Biochemist: The target is methylated-DNA--protein-cysteine methyltransferase from Alphaproteobacteria.

Target sequence: MTADCVVTTPVGRVRIVEDAGAIAILAWSDAPVSRPTTSLLHNAAEQLNTYFAGHRTAFELPLAPAGTAHQKKVWAAMCAIPFGAVRTYGGLAAKIGSSARAVGTACGKNPIPIIVPCHRIIAAGNSIGGYSGRGGVVTKRALLNLEGAYHNKQSSLDLEAPEAGR

Starting minibinder: MEEKYVADVMENMFNRMVRIMQEGKDEEDREELRFLLRFWIEMEREVPPDNEKARKIFEKTRELVEEDPELRELYEEVKASL

Computed backbone of the complex, before any changes:
Amino acid sequence: MTADCVVTTPVGRVRIVEDAGAIAILAWSDAPVSRPTTSLLHNAAEQLNTYFAGHRTAFELPLAPAGTAHQKKVWAAMCAIPFGAVRTYGGLAAKIGSSARAVGTACGKNPIPIIVPCHRIIAAGNSIGGYSGRGGVVTKRALLNLEGAYHNKQSSLDLEAPEAGR
Amino acid sequence: MEEKYVADVMENMFNRMVRIMQEGKDEEDREELRFLLRFWIEMEREVPPDNEKARKIFEKTRELVEEDPELRELYEEVKASL
């Protein structure tokens, strides 16, 4: 049994889809705003609201994203990245025994953006990378800024210790 | 958006707008301002008129937009695109 609702967020209007008691999809939508019709959809909308309000740093929702075993492994590893932190595609890839390119492809196919935090994966050299959600890199930057996670402009002051390794 | 969280979201977004205006220097910051202004306009349509906390944030946002010519121009562009 599926249900959905459409809610307004600071990064656009999104449709949240429940399937069999779990959140399966979050997607940008131009459909009219609609009320959650299930307790799970109500909870998901409330958690999005408290996230954007700055009162929530973790989503606690049952998730069932559809995808391959590799995709699910990538998305699960993303969910382990804390609010306010970032990881690189290569770093995540090394952690799960994959490649940076394969991780990047899986990130782009994330069916539940924001809640599954693909915005927390950035490119090497502190480059923000791409984003498949509406607004592209602007949306990714907005989410990272909300989290205090990404400052691509370093002070001109150098740190005491130089780079020593990877 | 549920009524009890509306003012908190709007206040957080107002604070973000102010920070961009104080620190923002690039085109991506300007595009984020467009997102925030669009959100503000959409929330005017959704927020009940008796929500005093949200109304105060609308007033603060309106004052900010009216006082900064660049932000005012950006607001008019966003409004025209909706």

All structures and changes in binding here are computed predictions, unconfirmed by measurement.

True or false: changing the binder's Met43 to Gln strengthens binding.

Structural biologist: False; predicted binding gets much weaker. Met43, in the binder's second helix, packs against the target's Thr8, which glutamine only grazes. A polar amide probably substitutes poorly for that greasy side chain, so Met43 stays.

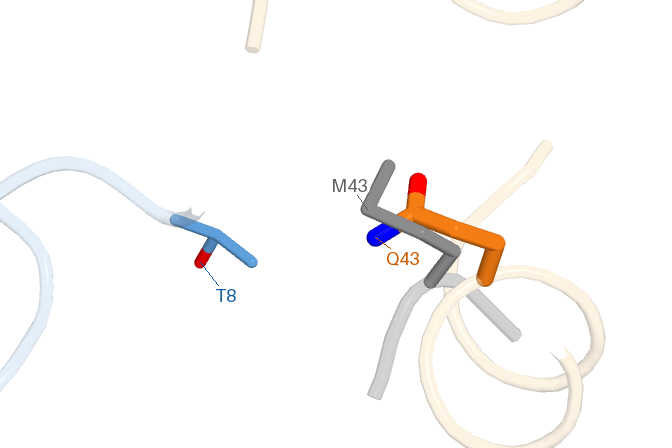
Met43 to Gln beside Thr8, with the old side chain gray, the new one orange and target residues blue. Only one of the repeated predictions is pictured each time, with dashes for its possible hydrogen bonds; a bond that most other predictions lack is treated as absent in the text.

Biochemist: Does Val9 to Ala strengthen the binder's hold?

Structural biologist: No, predicted binding falls sharply, and no reliable bound arrangement emerges. From the first helix, Val9 nestles among the target's Pro10, Asn49, Phe52 and Ala53. Alanine likely leaves that space underfilled.

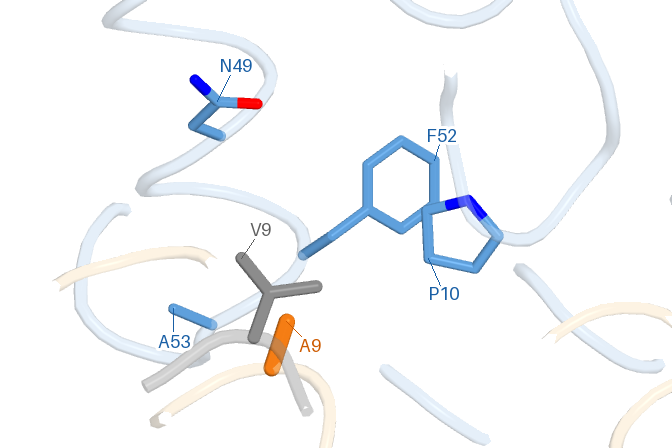
Val9 to Ala among the target's Pro10, Asn49, Phe52 and Ala53.

Biochemist: Does binding survive Glu42 to Leu intact?

Structural biologist: No, it is predicted to weaken greatly, with the binder's placement uncertain. Glu42, in the second helix, packs against and hydrogen-bonds to the target's Thr8, and forms a salt bridge with its Arg13. Leucine can make neither polar interaction, which may explain the loss.

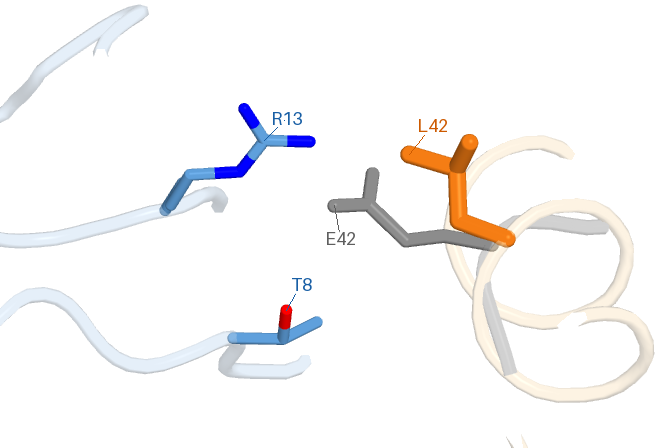
Glu42 to Leu, overlaid on the earlier pose, near the target's Thr8 and Arg13.

Biochemist: True or false: Glu2 to Leu strengthens binding.

Structural biologist: True, predicted binding improves. Glu2, in the binder's opening loop, hydrogen-bonds to the target's His42 but sits near the like charge of the target's Glu46. Leucine packs against both, plus Pro36 and Ala45, while its backbone hydrogen-bonds to the target's Asn49. Better packing and less repulsion apparently outweigh losses elsewhere, including salt bridges from the binder's Asp26 and Asp29 to the target's Arg141. This mutant becomes the working design.

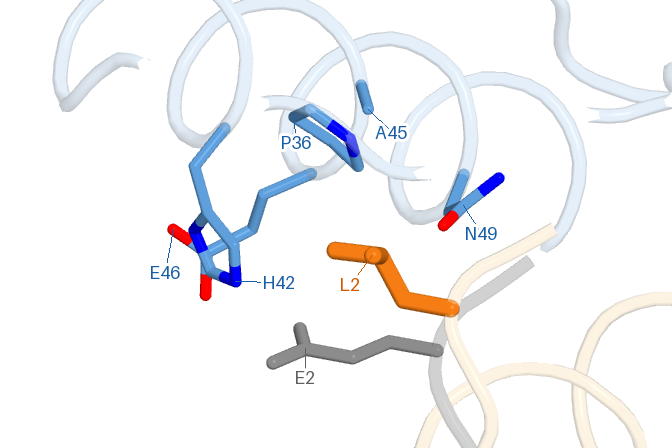
Glu2 to Leu with the target's Pro36, His42, Ala45, Glu46 and Asn49.

Biochemist: With Leu2 in place, does Val9 to Ala strengthen the hold?

Structural biologist: No, modelled binding is again far weaker, with no dependable pose. Leu2 seemingly cannot make up for reduced packing around the target's Pro10 and Phe52.

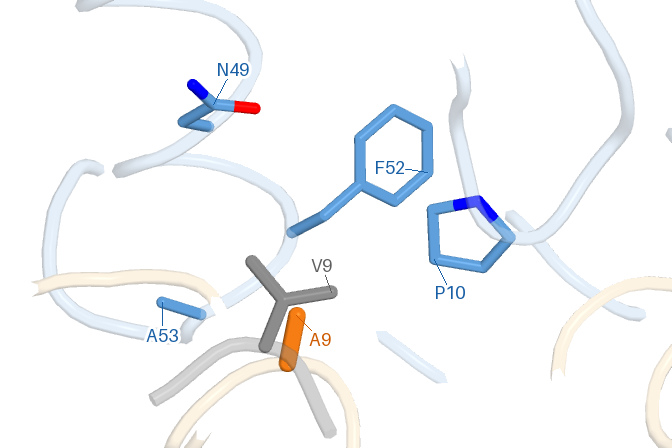
Val9 to Ala beside the target's Pro10, Asn49, Phe52 and Ala53.

Biochemist: Does binding survive Tyr5 to Thr?

Structural biologist: No, the prediction is much weaker binding and an unresolved placement. Tyr5, in the first helix, lies against the target's Glu46, Asn49 and Thr50 and hydrogen-bonds to that glutamate. Threonine keeps a hydroxyl but probably lacks the ring's reach and surface.

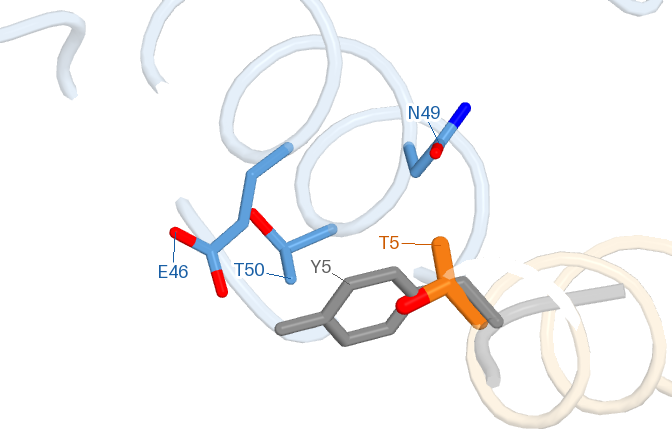
Tyr5 to Thr, overlaid on the earlier pose, near the target's Glu46, Asn49 and Thr50.

Biochemist: True or false: Ile57 to Ala strengthens binding.

Structural biologist: True, computed binding improves. Neither residue, in the binder's third helix, makes steady contact with the target. Elsewhere, the binder's Glu31 gains packing against the target's Val138, and its Phe35 shifts from the target's Pro10 and Ala142 to Val138 and Thr139. The effect may be indirect; the contacts do not establish why. Ala57 joins Leu2 in the working design.

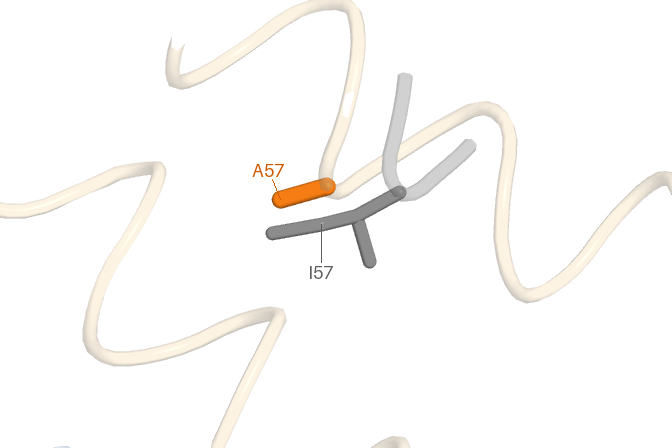
Ile57 to Ala, with no target residue close enough to draw.

Biochemist: Does Phe39 to Tyr strengthen the hold?

Structural biologist: No, predicted binding stays roughly where it is. Either ring packs from the second helix against the target's Thr8, Thr9 and Pro10, so the hydroxyl appears tolerated without adding much. The working design keeps Phe39.

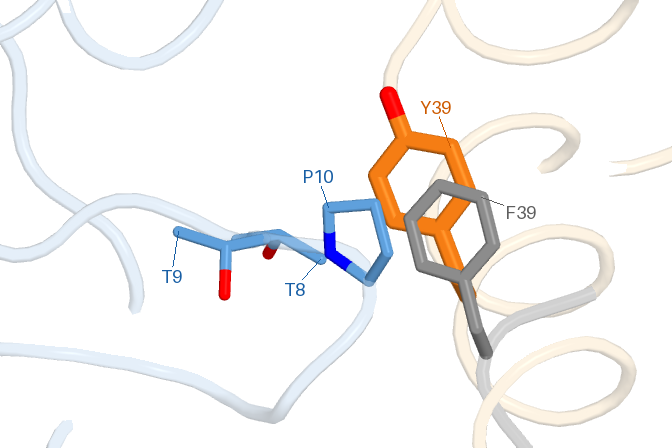
Phe39 to Tyr against the target's Thr8, Thr9 and Pro10.

Biochemist: Does binding survive Val9 to Ala now that Ala57 is present?

Structural biologist: No, it is once more predicted to drop steeply, without a trustworthy pose. The consistency across backgrounds suggests that valine's fit among the target's Pro10, Asn49, Phe52 and Ala53 anchors the first helix.

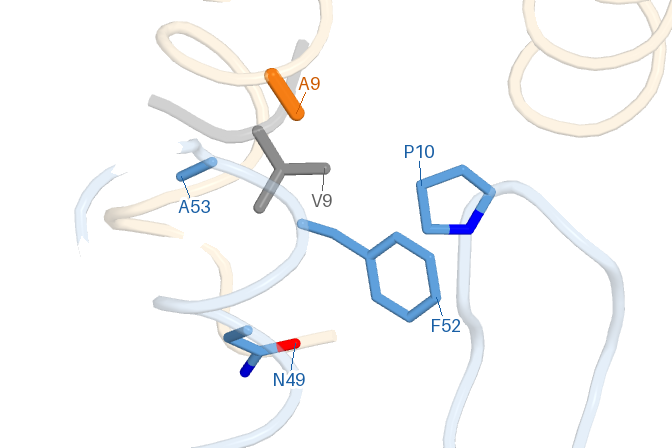
Val9 to Ala surrounded by the target's Pro10, Asn49, Phe52 and Ala53.

Biochemist: True or false: Tyr5 to Glu strengthens binding.

Structural biologist: False; expected binding is far weaker, and the pose is doubtful. Glutamate could repel the target's Glu46, tyrosine's hydrogen-bond partner. But neutral threonine fares badly too, so losing the ring is the likelier common cause.

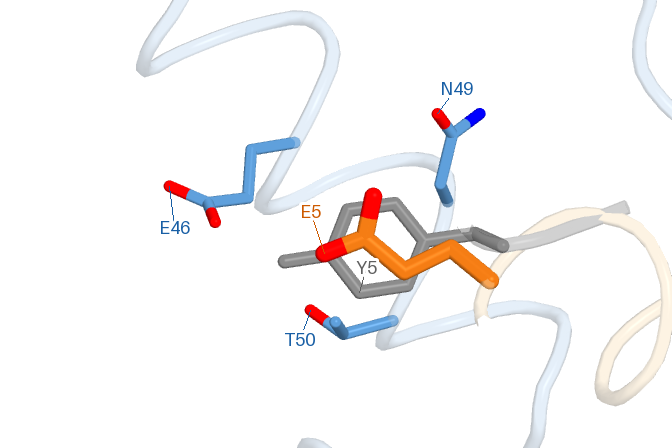
Tyr5 to Glu, overlaid on the earlier pose, near the target's Glu46, Asn49 and Thr50.

Biochemist: Does Phe35 to Leu strengthen the hold?

Structural biologist: Yes, it strengthens predicted binding. Phe35, in the second helix, rests on the target's Val138 and Thr139, whereas leucine packs against its Val11. The smaller, branched side chain may fit better beside that hydrophobic loop residue. The working design takes on Leu35.

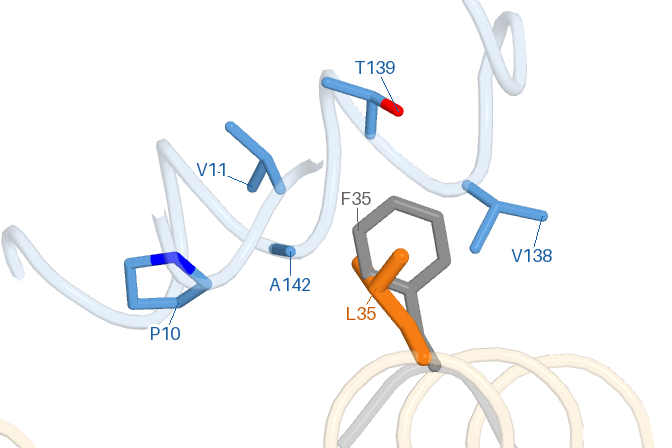
Phe35 to Leu among the target's Pro10, Val11, Val138, Thr139 and Ala142.

Biochemist: Does binding survive Phe39 to Ile?

Structural biologist: No, modelled binding weakens drastically, leaving no convincing arrangement. Isoleucine is hydrophobic, but probably cannot cover the target's Thr8 to Pro10 as a flat ring does.

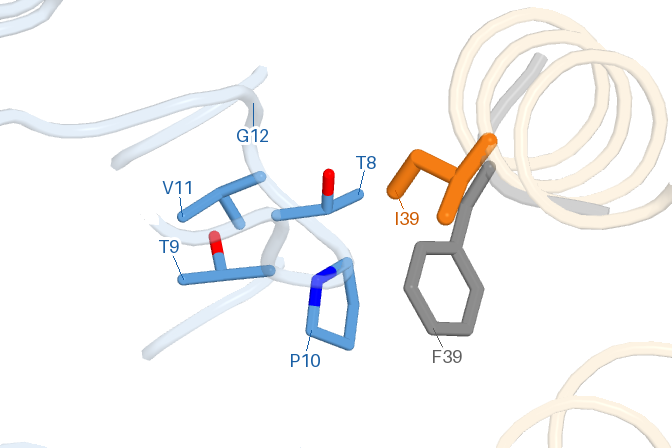
Phe39 to Ile, overlaid on the earlier pose, along the target's Thr8 to Gly12.

Biochemist: True or false: Phe39 to Leu strengthens binding.

Structural biologist: False; predicted binding is much weaker, again with uncertain placement. Moving the branch point does not help. Since tyrosine is tolerated, this stretch of the target seems to want an aromatic ring, unlike the patch facing binder position 35.

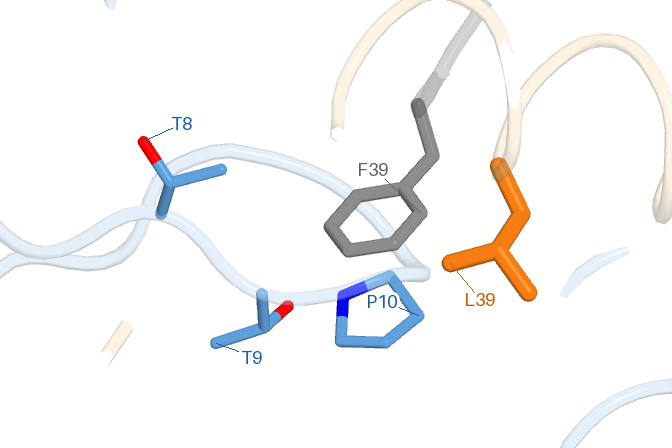
Phe39 to Leu beside the target's Thr8, Thr9 and Pro10.

Biochemist: Does Asn12 to Tyr strengthen the hold?

Structural biologist: No, computed binding falls a long way, and the pose is unreliable. Asn12, in the first helix, hydrogen-bonds to the backbone of the target's Phe52 and packs against its Ala53. A bulky tyrosine probably breaks that bond and crowds the site.

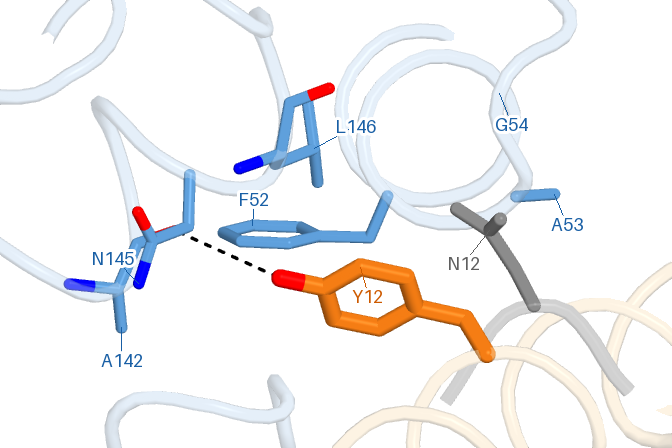
Asn12 to Tyr near the target's Phe52, Ala53, Gly54, Ala142, Asn145 and Leu146.

Biochemist: Does binding survive Leu2 to Ala?

Structural biologist: No, a large loss is predicted, with no settled placement. Alanine, like leucine, avoids repelling the target's Glu46, but has little bulk to lay against that residue or the nearby Pro36, His42 and Ala45. Leucine's advantage therefore seems to involve packing, beyond removing a charge.

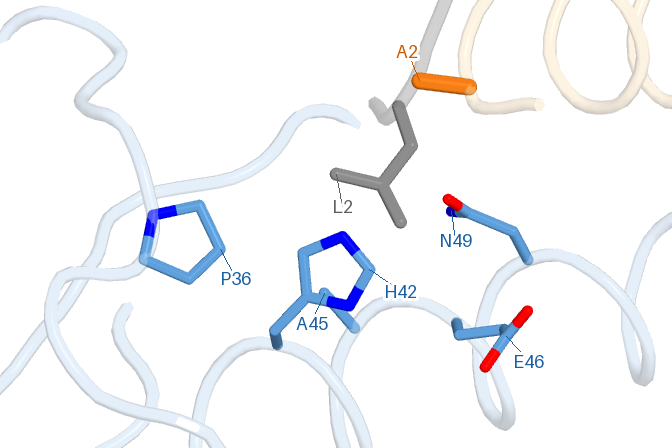
Leu2 to Ala, overlaid on the earlier pose, near the target's Pro36, His42, Ala45, Glu46 and Asn49.

Biochemist: True or false: Met1 to Lys strengthens binding.

Structural biologist: False; predicted binding gets weaker. At the binder's tip, Met1 only brushes the target's Val7 to Pro10 and Asn49, and lysine only brushes its His42. The binder's Asp8 regains a hydrogen bond to the target's His55, but Leu2 loses its backbone bond to the target's Asn49. That disturbance may be the cost, though such faint contacts leave the cause unclear. Met1 stays.

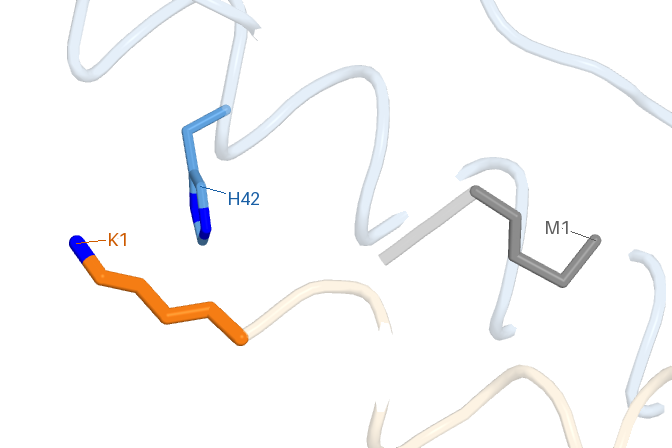
Met1 to Lys near the target's His42, with the old binder overlaid on the new pose.

Biochemist: Which design comes out best overall?

Structural biologist: The one combining Glu2 to Leu, Ile57 to Ala and Phe35 to Leu. It is predicted to bind far better than the starting design, with a confidently modelled interface.

Final sequence: MLEKYVADVMENMFNRMVRIMQEGKDEEDREELRLLLRFWIEMEREVPPDNEKARKAFEKTRELVEEDPELRELYEEVKASL

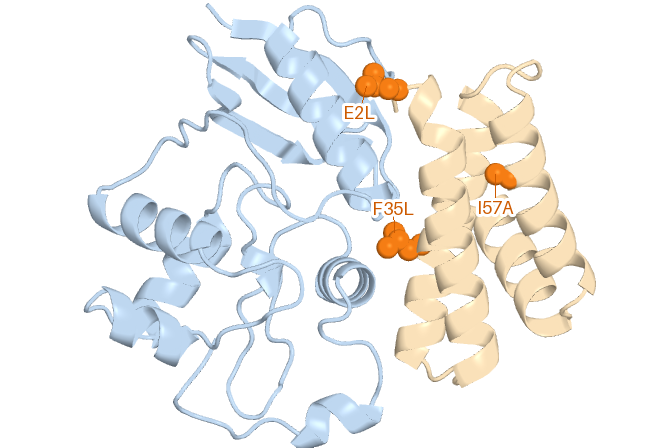
The final complex, with the target pale blue, the binder pale orange and the mutated side chains as orange spheres.

Biochemist: What does this target want from a binder?

Structural biologist: The predictions favor well-fitted packing from the binder's opening loop and first two helices. Leu2 covers the target's His42 and Ala45, Tyr5 lays a ring against its Glu46 and Thr50, Val9 fills the space by its Pro10 and Phe52, and Asn12 offers a compact hydrogen-bond donor to its backbone.

On the second helix, they favor leucine at 35 against the target's Val11, an aromatic at 39 over its Thr8 to Pro10, and methionine at 43 against its Thr8. Glu42 is preferred to leucine, although its early contacts do not persist in the final model. Away from the interface, alanine beats isoleucine at 57, for unclear reasons.

They argue against shrinking binder positions 2, 5 or 9, placing negative charge beside the target's Glu46, and using tyrosine at binder position 12, a branched aliphatic at 39, glutamine at 43 or lysine at 1.